# Recognition of an Actinomycetes DUF6314 protein by a minibinder

The target was a DUF6314 domain-containing protein from Actinomycetes, possibly a single domain of it.

Target sequence: MSTGGAGNAESTGSAGSAQRTGGADVPAFRPTDVLGAWTLARTVVDRTAGDTRVVAGTTTLTSVHDGRVLWEESGTMTWSGGSVPVSRTLVVTDEGADGWMVRFADGREFHPWRPGTEVVHDCAPDVYRGFVDGSPAAWSVVWEATGPAKDYRMESRLTRP

Starting minibinder: MRAEVEGNELIVYDGDEVYRVRPDSPLDLAKAILEIVSRTFPDGEIYSARFRFNGREYEVTKFANGELRLREISAA

Backbone model:
């Protein structure tokens, strides 16, 4: 897996390969390598609902304290029956030797930040499989959710405005 | 029982029954919208949606514990 070294000039992120050392690997790119505003294009194919939903909007990552990156999304979700503006906030924290952790807005753990490696979020009876891919030039997040009443694939593509 | 939103109406599925109702309150509409929005996120994620009801704009936020916060925006 290769990593892009292309980021803004103020980024101190490393453009290295992922390596396993001790408890956490060095990520292909860090949350601090993707700061700023991104155009968000998301497609959700929901097989339980038999429906496709799209979100168009903006994702912004902002460094707010040492080791914390605020990951905000604001956009419009459109489906066959209508559309609504939606938003969410995630927080990515530097856990030192354990690497970066993506958290929900209230601090609960969601998944580790591991571009190029599948991550799993178990919420029995559902399982969420996630994959962050790309580089500081353009990146994506895929989630696949499966469970007794849940079956969808969500792909988010992030490009500079 | 579940509900879907179509325009200003709810389509309610209750056992074998399907019927259409107009929401009585902004909270009822918010709950129906959140049912659509929540089906695409991990359980426990915190998120918000905006909608209009009777000419006023609202924002509803779903919290991890299941609580909802409804705020009128356009009055500010």

Every structure and binding outcome described here was computed rather than measured.

## The interface loop and its neighbors

The first mutant combined D to S at position 43 with E to K at position 45. Binder D43 had hydrogen-bonded to target Y128 and paired with K150, while binder E45 formed a salt bridge with target R88. Modeling suggested much looser binding than for the baseline, the best design so far, and no reliable pose emerged. Removing one acid and reversing the other probably spoiled the charge match, although their effects were not separated.

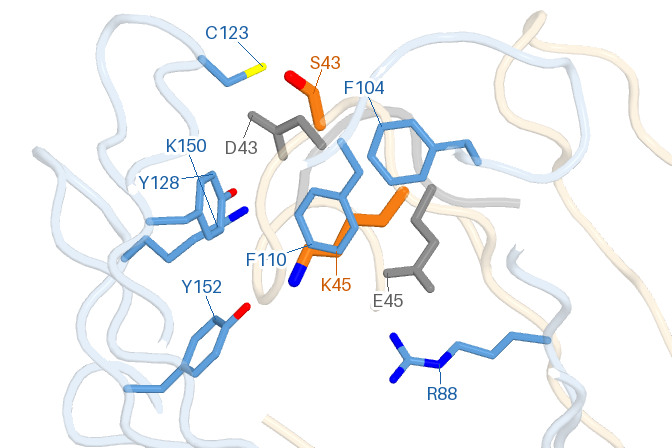
D to S at position 43 and E to K at position 45, laid onto the baseline pose near target R88, Y128 and K150, with old side chains gray, new ones orange and target residues blue. Only one of the repeated predictions is pictured each time, with dashes for its possible hydrogen bonds; some don't hold up in repeat predictions, and the text doesn't count them.

The next paired A to L at position 49 with A to F at position 64. The first alanine had grazed target P85 and V86, the second target D106 and R108. Our calculations indicated that the pair strongly disfavored complex formation, leaving the binder's placement uncertain. Either larger side chain may have lacked room.

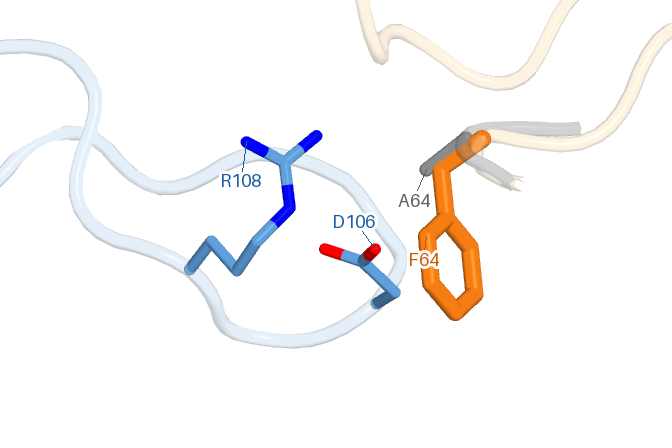
A to F at position 64, beside target D106 and R108.

F to M at position 41, which rested on target R88, was tested with D to N at position 43, the partner of target K150. The predicted interaction suffered severely, with no dependable pose. Loss of the charge at 43 was again a suspect, but so was loss of the aromatic ring.

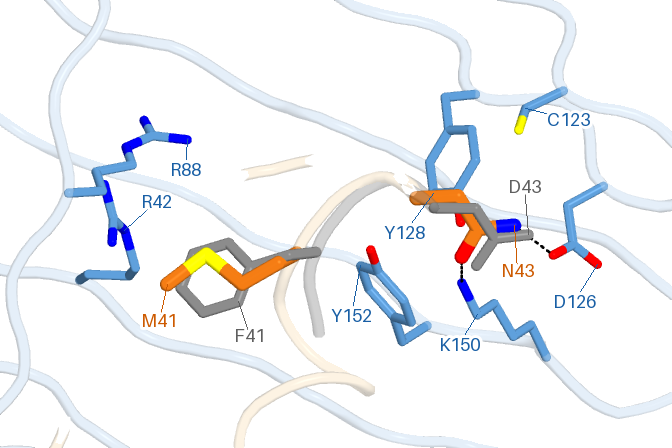
F to M at position 41 and D to N at position 43, near target R88, Y128 and K150.

## The helix end and the edge strand

T to L at position 40 replaced a helix residue lying against target V44 and R53. The modeled complex suggested essentially unchanged binding, and the starting design remained the baseline. Leucine contacted target V44 and M77, and its backbone hydrogen-bonded to Y152. This partly greasy patch apparently accepted a nonpolar side chain.

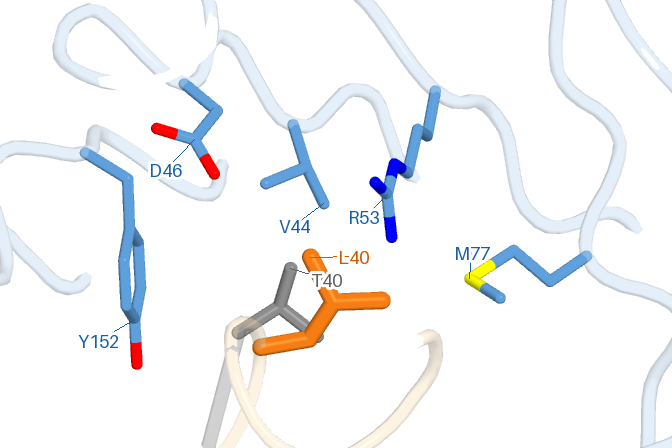
T to L at position 40, among target V44, R53, M77 and Y152.

Another mutant joined I to Y at position 46 with Y to F at position 47. Binder I46 had packed against target A105 and D106, whereas binder Y47 only brushed target S87 and R88. By our calculations, complex formation was heavily disfavored, and no trustworthy pose was found. A bulky ring may have fitted poorly in place of isoleucine.

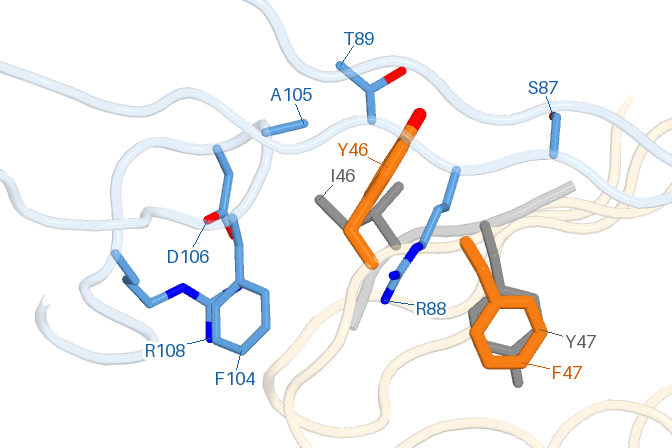
I to Y at position 46 and Y to F at position 47, near target S87, R88, A105 and D106.

Y to F at position 47 was then made alone, at the same light contact with target S87 and R88. The computed interaction was largely unaffected, and the substitution was not kept. Phenylalanine grazed the same residues. The hydroxyl seemed dispensable, pointing to position 46 as the likelier cause of the preceding result.

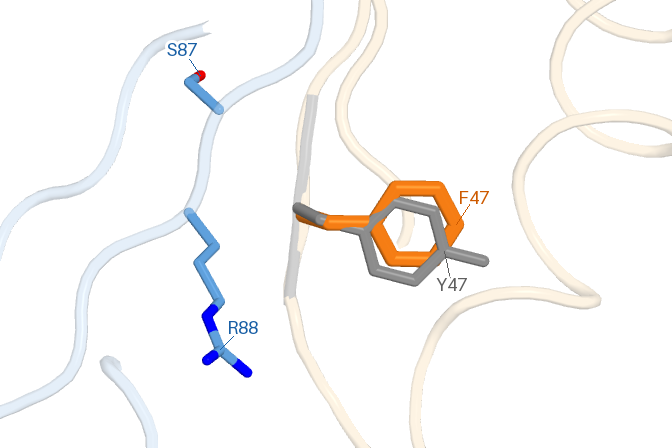
Y to F at position 47, beside target S87 and R88.

## The helix-to-loop junction and its surroundings

F to Y at position 41 added a hydroxyl to the ring lying on target R88. The model suggested tighter binding, and this mutant became the baseline. Tyrosine still packed on that arginine, while binder R39 and T40 gained hydrogen bonds to target R53. The hydroxyl had no evident partner, so the gain may have come from a small shift nearby.

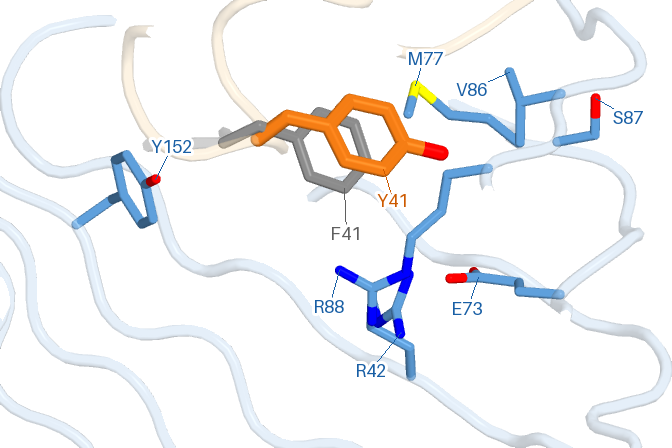
F to Y at position 41, near target R42, E73 and R88.

G to E at position 44 put a side chain where there had been only a backbone hydrogen bond to target R108. Our calculations indicated that this favored complex formation, and it was carried forward alongside binder Y41. Glutamate packed against target F104 and C123 and hydrogen-bonded to H121. Its length and polar tip plausibly engaged a surface beyond glycine's reach.

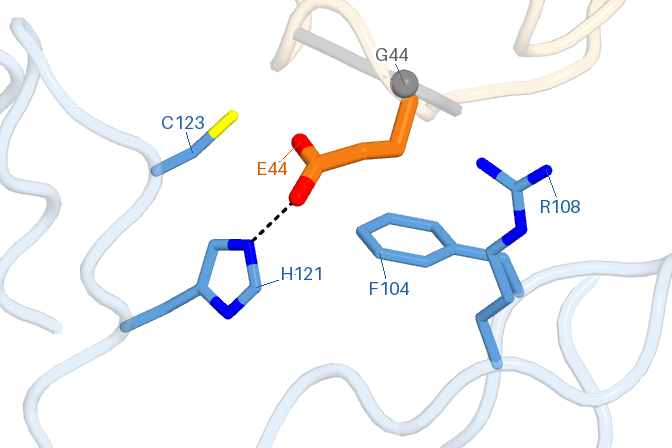
G to E at position 44, among target F104, R108, H121 and C123.

T to K at position 40 replaced a threonine that now hydrogen-bonded to target R53 and touched M77. The interaction was predicted to suffer greatly. Lysine formed a salt bridge with target D51, but sat close to the positive R53, and binder R39 lost its own bridge to that aspartate. Because leucine had been tolerated, charge was a likelier problem than size alone.

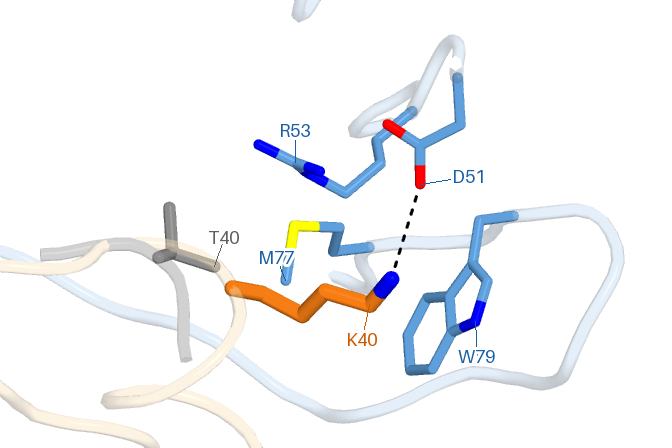
T to K at position 40, with the old binder laid onto the new pose, near target D51, R53, M77 and W79.

A to Q at position 64 lengthened a residue that scarcely reached target D106 and R108. The modeled complex showed about the same binding, so the baseline stood. Glutamine leaned on target R108 and hydrogen-bonded to it. At this peripheral site, the bond may merely have repaid the cost of displacing water.

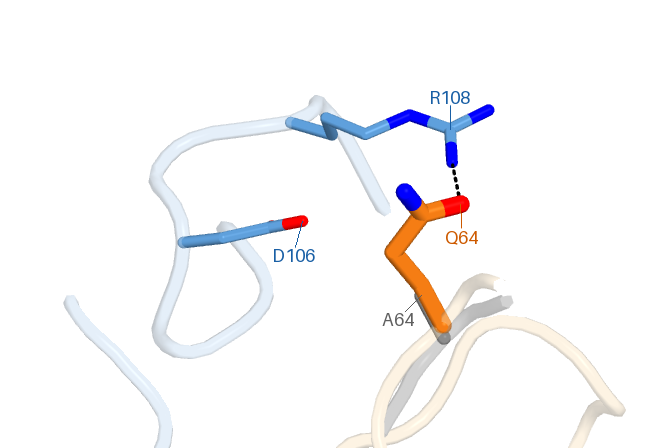
A to Q at position 64, beside target D106 and R108.

E to A at position 44 shortened the side chain contacting target F104, C123 and H121. In our calculations, this sharply disfavored complex formation. Alanine touched target F104 and H121, but lost the hydrogen bond to the histidine and the contact with C123. With glycine also inferior, the site appeared to reward glutamate's reach and polarity.

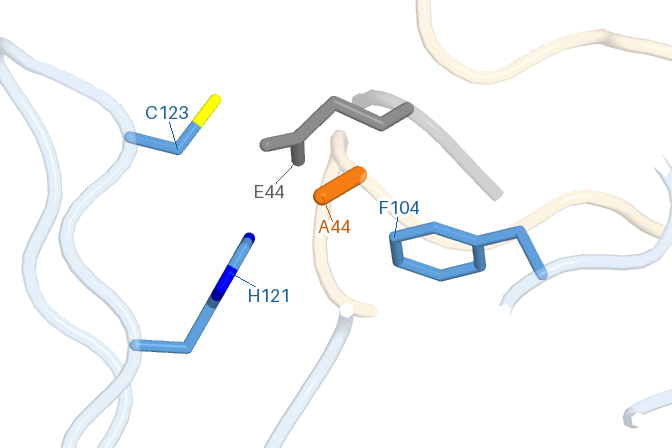
E to A at position 44, near target F104, H121 and C123.

Y to F at position 41 removed a hydroxyl from a residue that, in this baseline, hydrogen-bonded to target R42 and packed on R88. The predicted interaction was little affected, and tyrosine was retained. Phenylalanine lost the bond to target R42 but preserved the packing. Tyrosine's earlier advantage therefore seemed to depend on context, perhaps mattering less once binder E44 was present.

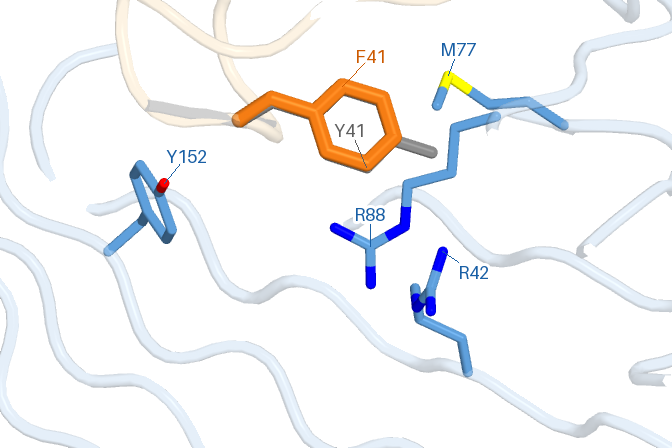
Y to F at position 41, near target R42 and R88.

## The flanking strands and the helix face

V to A at position 5 was combined with R to V at position 39. Binder V5 had skimmed target W79, G81 and G82, while binder R39 bridged to target D46 and D51, close to the like-charged R53. Modeling suggested no appreciable change in binding, and neither substitution was kept. Alanine made no steady contact, and the new valine touched the target only lightly. Relief of repulsion may have offset the lost salt bridges.

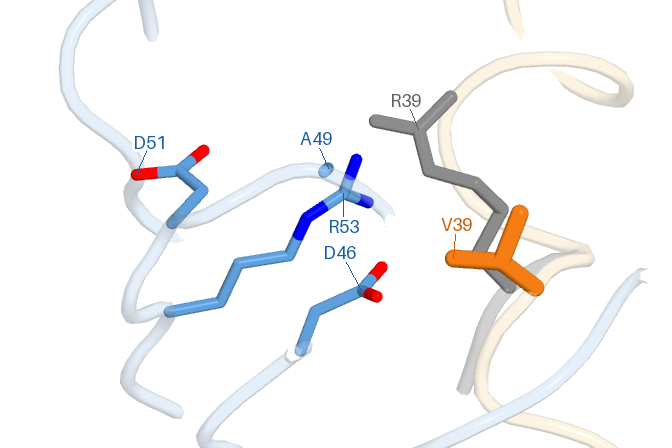
R to V at position 39, near target D46, A49, D51 and R53.

A to N at position 49 enlarged a strand residue in glancing contact with target P85 and V86. Our calculations found complex formation strongly disfavored. Asparagine hydrogen-bonded to the backbone of target P85, while binder R39 lost its salt bridges, a loss tolerated in the preceding mutant. Together with the earlier leucine-containing pair, this hinted that position 49 had little room.

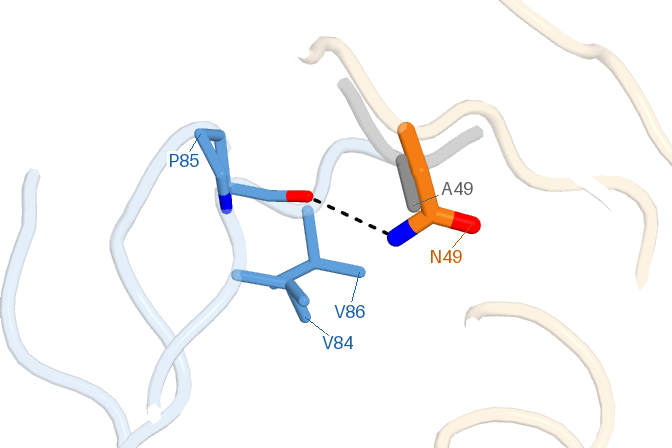
A to N at position 49, beside target V84, P85 and V86.

R to P at position 50 altered a residue that packed on target P85 and shared a backbone hydrogen bond with it. The computed interaction suffered badly. Proline kept the packing but not the bond. Lacking an amide hydrogen, it probably interrupted the pairing between the binder and target strands.

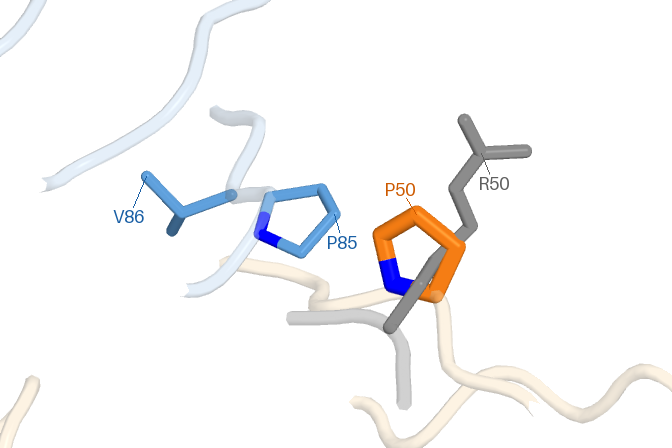
R to P at position 50, beside target P85 and V86.

T to V at position 40 was paired with P to I at position 42. Binder T40 had contacted target R53, M77 and Y152, and binder P42 lay against target F104, F110 and Y128. The modeled complex suggested tighter binding, and both substitutions were kept. Valine nestled among target V44, R53, V55 and M77, isoleucine packed on target F110, Y128 and W143, and binder Y41 gained a hydrogen bond to target E73. Better hydrophobic filling was a plausible cause, although neither substitution could be credited alone.

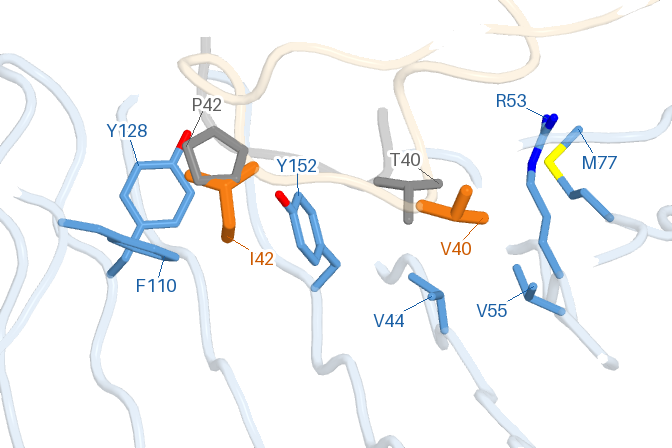
T to V at position 40 and P to I at position 42, near target V44, V55, M77, F110 and Y128.

## What the target asked of a binder

The best design carried V40, Y41, I42 and E44. It had a confidently modeled interface and was predicted to bind far better than the starting design.

Final minibinder: MRAEVEGNELIVYDGDEVYRVRPDSPLDLAKAILEIVSRVYIDEEIYSARFRFNGREYEVTKFANGELRLREISAA

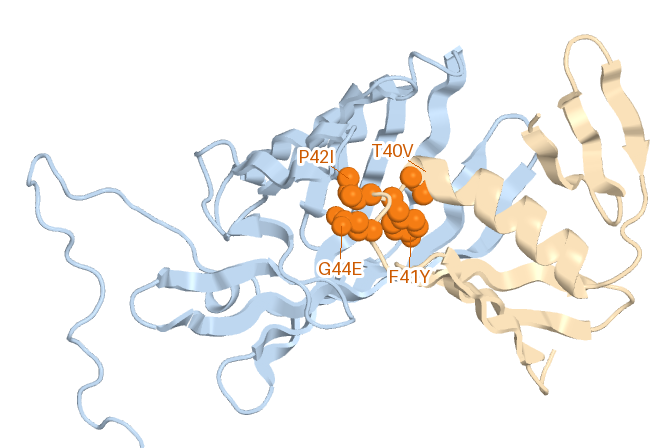
The whole final complex, with the target pale blue, the binder pale orange and side chains that differ from the start as orange spheres.

The predictions favored an interface carried by the binder's helix end, the following loop and an edge strand. Binder I36, V37 and V40 covered the nonpolar surface around target W79, M77 and V44. Position 41 suited an aromatic ring against target R88, and position 42 a hydrophobic side chain among the target's aromatic residues. The acidic loop placed binder D43 by target K150, binder E44 by target H121 and R108, and binder E45 by target R88. The backbones of binder S48 and R50 paired with target S87 and P85.

The models argued against lysine at binder position 40, a short side chain at 44, asparagine at 49 and proline at 50. Less certainly, because the evidence came from paired substitutions, they favored keeping the acids at 43 and 45, isoleucine at 46 and a small residue at 49.